# Designing a nanobody against a sigma factor

The target is a sigma-70 family RNA polymerase sigma factor from Acidobacteriota.

Target sequence: MTSSDAELVQRCQKGDQQAWAEVVRQFSRRIYNLAFRFTMSHAGAEDLTQEVFIRVYRSLDQYDPSLGDLSNWLMRLARNLIIDDYRKRQRTPTDSSDDLADHEYHLPAASDSPQRTLERQERRLQVLAAINKLSPDLRECVILRDIEELTYQEIVDLLEIPEGTVKSRINRGRIELAKVLRRMKVNPD

Starting nanobody, numbered sequentially along the chain: QVQLVESGGGLVQAGDSLRLSCAASGRTYSGMSAGWFRQALGKEREFVAVIRSSGGTTYYTDSVKGRFTISRDNAKNTVYLQMNSLKPEDTAVYYCARGILVIVPGGGPPWNFDYWGQGTQVTVSS

Predicted structure:
Amino acid sequence: MTSSDAELVQRCQKGDQQAWAEVVRQFSRRIYNLAFRFTMSHAGAEDLTQEVFIRVYRSLDQYDPSLGDLSNWLMRLARNLIIDDYRKRQRTPTDSSDDLADHEYHLPAASDSPQRTLERQERRLQVLAAINKLSPDLRECVILRDIEELTYQEIVDLLEIPEGTVKSRINRGRIELAKVLRRMKVNPD
Amino acid sequence: QVQLVESGGGLVQAGDSLRLSCAASGRTYSGMSAGWFRQALGKEREFVAVIRSSGGTTYYTDSVKGRFTISRDNAKNTVYLQMNSLKPEDTAVYYCARGILVIVPGGGPPWNFDYWGQGTQVTVSS
């Protein structure tokens, strides 16, 4: 609701601690998980999440509730920051793959048994490991399209690449992801 | 599932020290930030101390700065709160928590902690 978003934002602008806690509660897990898919590091994901909320704090006066809800604005800002960081790190590579044994921050479903919760975690780890094997250009397109569910045009705008390139990288990324996942599932026998 | 178990609470006298421990069992998220919160009778739960997943950055509420130290041992998936120079106003149920630590300039206390322990009572008599 854009009117309730406007009230929440106004309270944040006045320094209302409960309003900021609500914004953090609503968005921090989604931002953390997105950041983790690009960094493959809990510390890196936590740092990016922190940087996103600093940017939200500094840019909050730019949010216009007549143009869309807070979620869309905030997540666009988060995606821009995370992608910028990811591309910067590709120009100055570091060895950060040691966190693959850990997994994304997820709450168990209320209906899940402990065994089913464990099974879901193992599948998430396999998908994350497969994503980590994609080239950087393919990885960003697959994450943005298949996990974040952005439209092709939104990916064009975010990555500043032609639509044909987006479509080609998504297709190639899906093919490569399927190959990696097949090796993990079929070959372990 | 993550289960958090606090230990180390009890009855002590003003000026004493106490060390709380919080062990995670079951499926663990050793990469999460952690914190200690407390709730005195009839009061709202308040933040006491938080520590980032890497262990390098800590943050304390003003009333415990210099007296309490949060630390973590990621190999044991355990978070500690060393409480020195205890005062009667420190009497509370202490909860450990894990989640995503966010600090916002000019905003409120920095946390999104979804995993909570059942709490351990600390009572400080004068």

All structures and binding effects described here come from computation, and none has been measured.

## The CDR3 tip and the flanking loops

The first variant makes R52G and V104I in the starting design, our initial template. Binder Arg52, in CDR2, lies against target Glu46 and forms a salt bridge with Asp47, while binder Val104, in CDR3, contacts target Trp20 and Tyr57. Predicted binding is essentially unchanged, so the template stays. Glycine gives up the salt bridge, but the larger Ile104 also reaches target Val24 and Phe53, and the two effects may cancel.

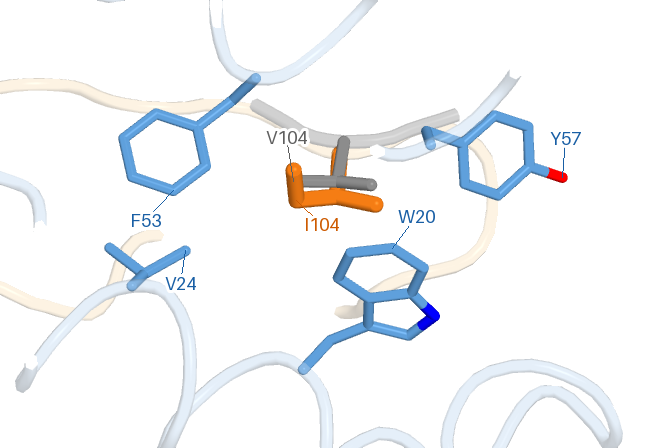
V104I with target Trp20, Val24, Phe53 and Tyr57, showing the old side chain in gray, the new one in orange and the target's residues in blue. Dashes in these pictures mark polar contacts in a single prediction; some don't hold up in repeat predictions, and the text doesn't count them.

Next come Y29R and G107D. Binder Tyr29, in CDR1, has no lasting target contact, and Gly107 only grazes target Gln17. The pair is predicted to weaken binding and is dropped. Arg29 now meets target Asp102, while Asp107 stays at the margin. These contacts do not explain the loss, though replacing glycine may restrict the CDR3 backbone.

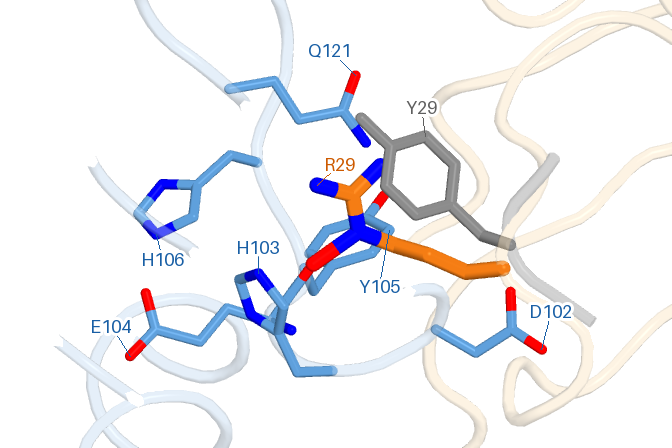
Y29R near target residues Asp102 to His106 and Gln121.

P105L and Y115I alter two parts of CDR3. Binder Pro105 rests against target Tyr57 and hydrogen-bonds to it through the backbone. Binder Tyr115 contacts target Tyr105 and Leu107 and hydrogen-bonds to the backbone of His106. Predicted binding weakens. Leu105 adds contacts with target Trp20 and Phe53 but loses the hydrogen bond, Ile115 disengages, and the nanobody shifts. The extra hydrophobic contact apparently cannot cover the losses.

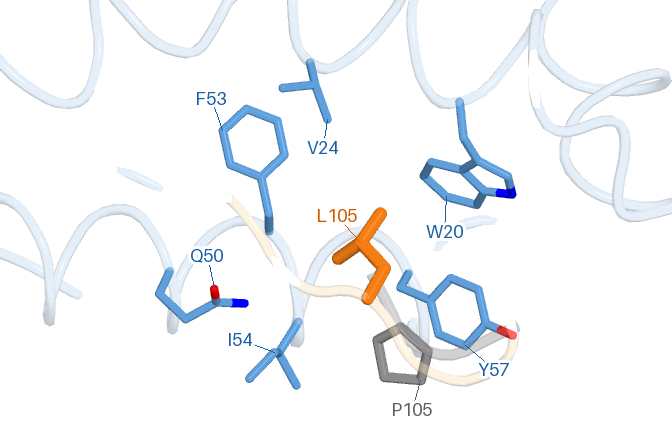
P105L with target Trp20, Phe53 and Tyr57 among the surrounding residues.

## The central helices

R52H changes the arginine paired with target Asp47, and V102W changes a binder valine nestled against target Val24 and Phe53. Together they are predicted to weaken binding sharply. No reliable binding arrangement emerges, so new contacts cannot be read. Since the template tolerates losing Arg52 in the first variant, suspicion falls on tryptophan crowding a valine-sized space.

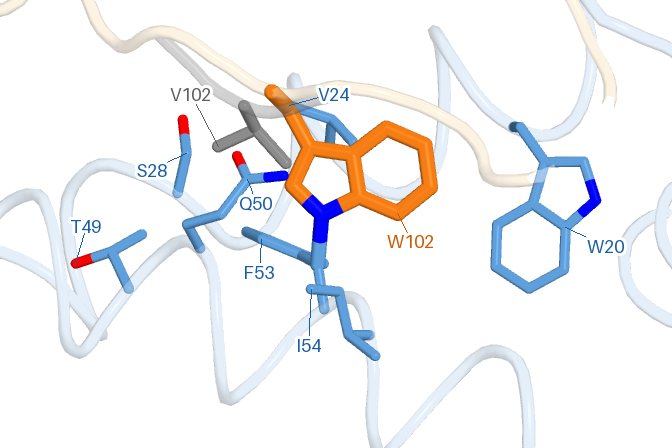
V102W amid target residues including Val24, Gln50 and Phe53.

Another variant pairs V102Y, at the same Val24 and Phe53 contact on the target, with Y29H, at the unengaged CDR1 tyrosine. A large weakening is predicted, and the nanobody's placement is again uncertain. Both aromatic replacements of binder Val102 fare badly, suggesting a size limit, although neither is tested alone.

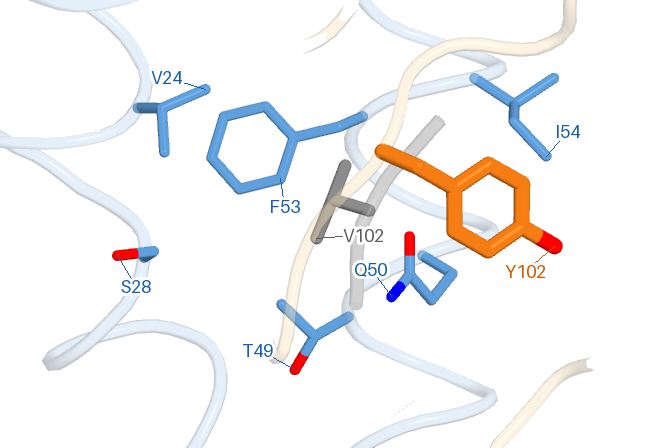
V102Y with target Val24, Gln50, Phe53 and their neighbors.

S30G and R52L remove two polar side chains. Binder Ser30 hydrogen-bonds to target Asp102, and Arg52 engages target Glu46 and Asp47. Predicted binding falls steeply, leaving no dependable model of the complex. Leucine may suit that acidic surface less well than glycine does, and the loss of the serine's bond could add to the cost.

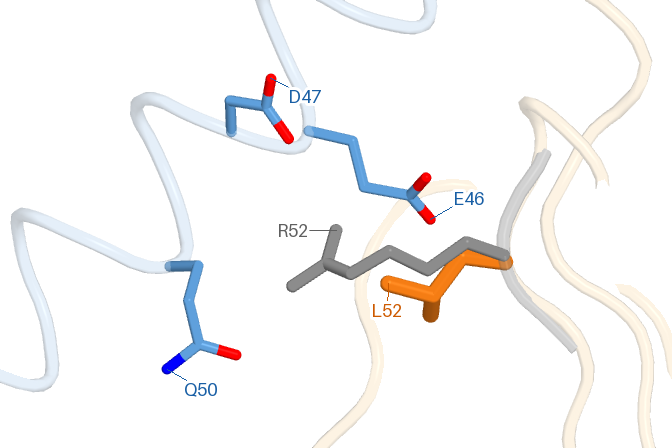
R52L, with the variant laid onto the earlier design's pose, beside target Glu46, Asp47 and Gln50.

## The stretch of CDR3 around Ile100

I100Q comes with I103Y. Binder Ile100 sits among target Ser28, Arg29, Tyr32 and Tyr105, while Ile103 hydrogen-bonds through its backbone to target Gln50. This variant is predicted to weaken binding greatly, and its position on the target is unresolved. Polar glutamine may be a poor substitute for isoleucine's compact hydrocarbon, or tyrosine may disturb the loop.

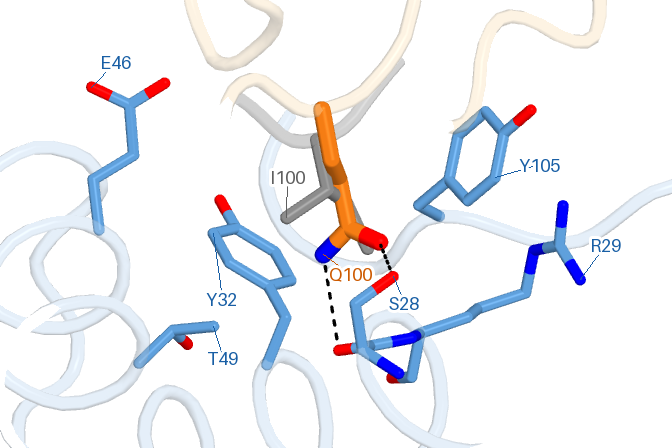
I100Q with target Ser28, Arg29, Tyr32 and Tyr105 among the residues drawn.

I100F revisits that site, joined by V104K at the binder valine touching target Trp20 and Tyr57. The prediction is much weaker binding, with no trustworthy arrangement to inspect. Phenylalanine may be the wrong shape, and lysine would put a charge into a hydrophobic patch.

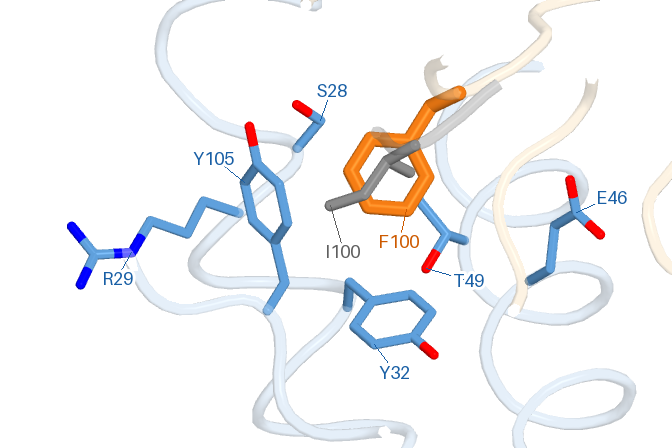
I100F in the site that includes target Ser28, Arg29, Tyr32 and Tyr105.

I100W places a still larger ring by target Ser28, Arg29 and Tyr32, while Y115I replaces the binder tyrosine contacting target Tyr105, His106 and Leu107. Binding is predicted to weaken substantially. Trp100 keeps the isoleucine's partners and adds target Glu46, but Ile115 again loses contact. Either change could be responsible, although the three variants at position 100 together suggest a preference for isoleucine's shape.

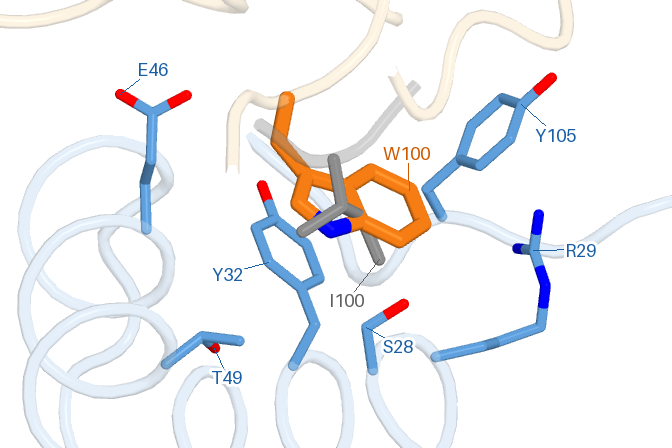
I100W with target Ser28, Arg29, Tyr32, Glu46, Thr49 and Tyr105.

## The edges of the interface

G106L and N112E come next. Binder Gly106 brushes target Tyr57, and Asn112 hydrogen-bonds to target Ser28. The predicted result is a large loss of binding strength. Leu106 settles against Tyr57, but Glu112 loses the hydrogen bond and only skims target Arg25. The nanobody moves, separating its Ile100 from target Ser28 and its Val102 from target Val24, so the cost probably includes disrupted central packing.

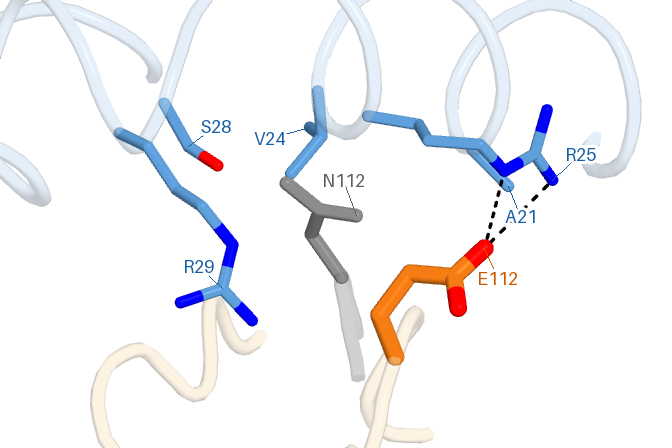
N112E near target Ala21, Val24, Arg25, Ser28 and Arg29.

S30Y replaces the binder serine bonded to target Asp102, and P109S replaces a proline with no persistent target contact. The combination is predicted to weaken binding. Tyr30 reaches target His42, Asp102 and His106, while Ser109 remains unengaged. However, the nanobody shifts, and its Met32 and Ile100 both leave target Tyr105. The new contacts may displace better ones, or the loop may need proline's rigidity.

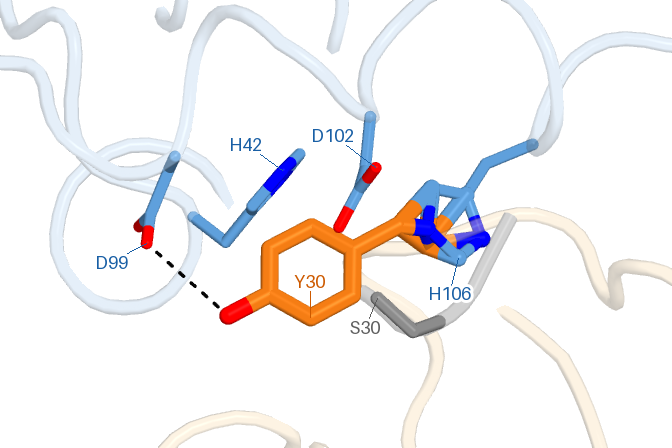
S30Y with target His42, Asp99, Asp102 and His106.

## CDR1 and the CDR3 loop

T28I changes a binder threonine that scarcely reaches target His103, and V104L changes the valine against target Trp20 and Tyr57. This pair is predicted to strengthen binding and becomes the template. Ile28 stays peripheral, while Leu104 adds target Phe53. Elsewhere, binder Tyr29 meets target His42 and binder Ser54 hydrogen-bonds to target Asp47, though binder Asp114 leaves target Tyr105. Fuller packing of the aromatic patch is a plausible cause, but leucine's share is not isolated.

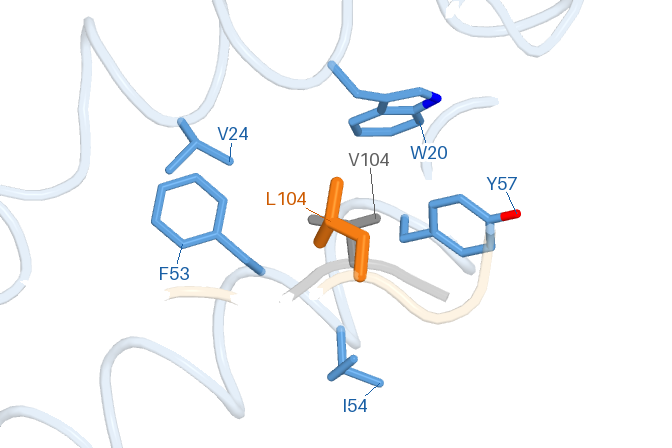
V104L with target Trp20, Val24, Phe53, Ile54 and Tyr57.

On this template, R27M and Y115F are tried. Binder Arg27 now forms a salt bridge with target Glu104 and a hydrogen bond with Gln121, and Tyr115 touches target Leu107. Predicted binding holds about level, and neither substitution is kept. Met27 contacts target Tyr105, as does Phe115, which also meets His106. New packing may offset the lost polar bonds.

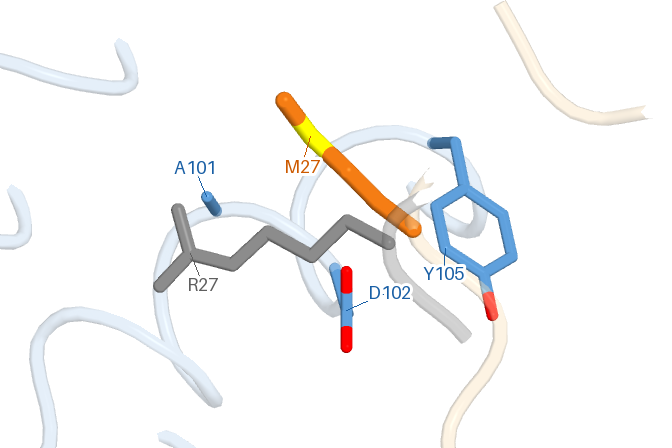
R27M, with the old binder laid onto the new pose, near target Ala101, Asp102 and Tyr105.

M32S shortens a binder methionine touching target Leu107, and L101P replaces a leucine whose backbone hydrogen-bonds to target Glu46. No clear change in binding is predicted, and the template stands. Ser32 makes no stable contact, and Pro101, lacking a backbone NH, loses the hydrogen bond. Binder Ile100 gains target Thr49, which may compensate.

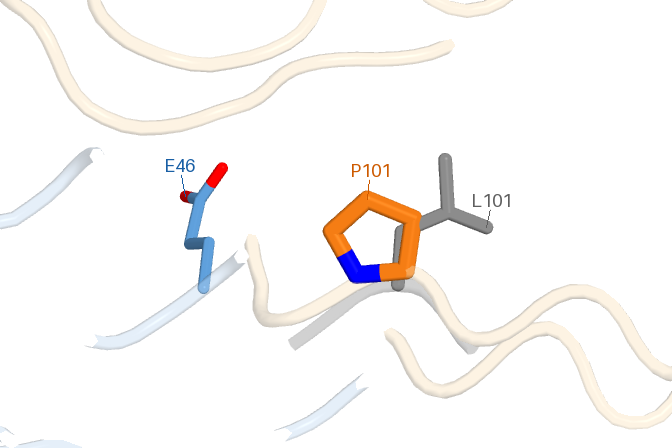
L101P beside target Glu46.

M32S, again replacing the methionine by target Leu107, is then paired with G108N, at a binder glycine just within reach of target Gln17. The variant is predicted to strengthen binding, and both substitutions are carried forward. Ser32 is unengaged and Asn108 hardly contacts Gln17. The nanobody shifts, with its Arg27 losing the bond to target Gln121 and its Pro105 leaving target Ile54. The contacts offer no explanation for the gain.

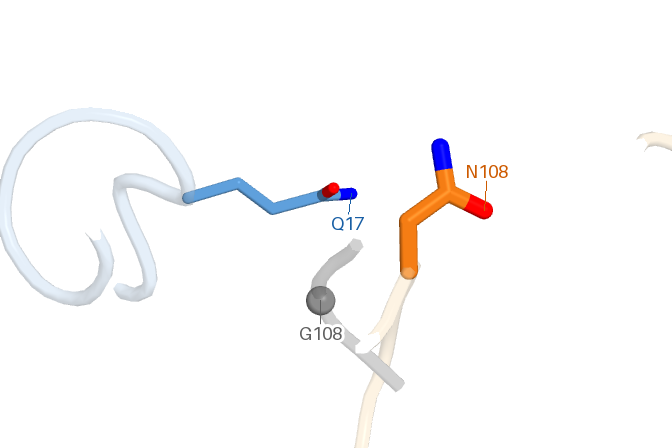
G108N beside target Gln17.

## The whole interface

The best design carries T28I, M32S, V104L and G108N. It is predicted to bind far more strongly than the start, with a confidently modelled interface.

Final nanobody: QVQLVESGGGLVQAGDSLRLSCAASGRIYSGSSAGWFRQALGKEREFVAVIRSSGGTTYYTDSVKGRFTISRDNAKNTVYLQMNSLKPEDTAVYYCARGILVILPGGNPPWNFDYWGQGTQVTVSS

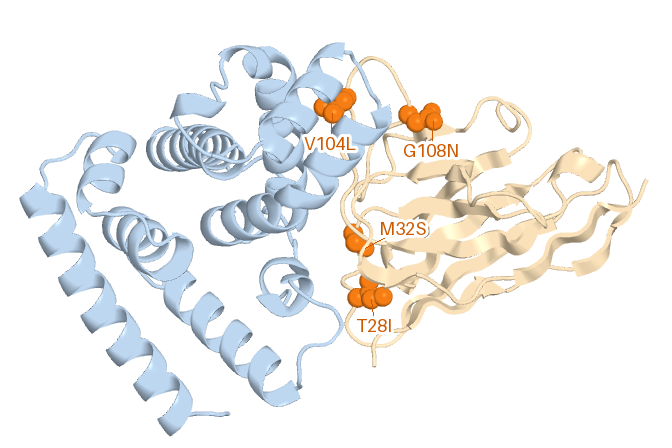
The final complex, with the target in pale blue, the binder in pale orange and side chains that differ from the start as orange spheres.

The predictions favor aliphatic CDR3 side chains of moderate size against the target's helices. Binder Ile100 fits target Ser28, Arg29 and Tyr32, Val102 fits Val24 and Phe53, and Leu104 covers Trp20, Phe53, Ile54 and Tyr57. Binder Pro105 and Pro110 extend this surface to target Tyr57 and to Ala21 and Val24, respectively.

Polar contacts surround that core. Binder Ser33, Ser53 and Arg52 engage target Glu46, and Arg52 also pairs with Asp47, though that bridge seems dispensable in one variant. Hydrogen bonds link binder Tyr29 to target Tyr32, the binder's Ile103 backbone to target Gln50, and binder Asn112 to target Ser28. Binder Asp114 forms a salt bridge with target Arg29.

Because substitutions come in pairs, the cautions are tentative. The predictions disfavor aromatic rings at binder positions 100 and 102, glutamine at 100, lysine at 104, glutamate at 112 and isoleucine at 115, along with bulky additions at the rim that draw the core out of place.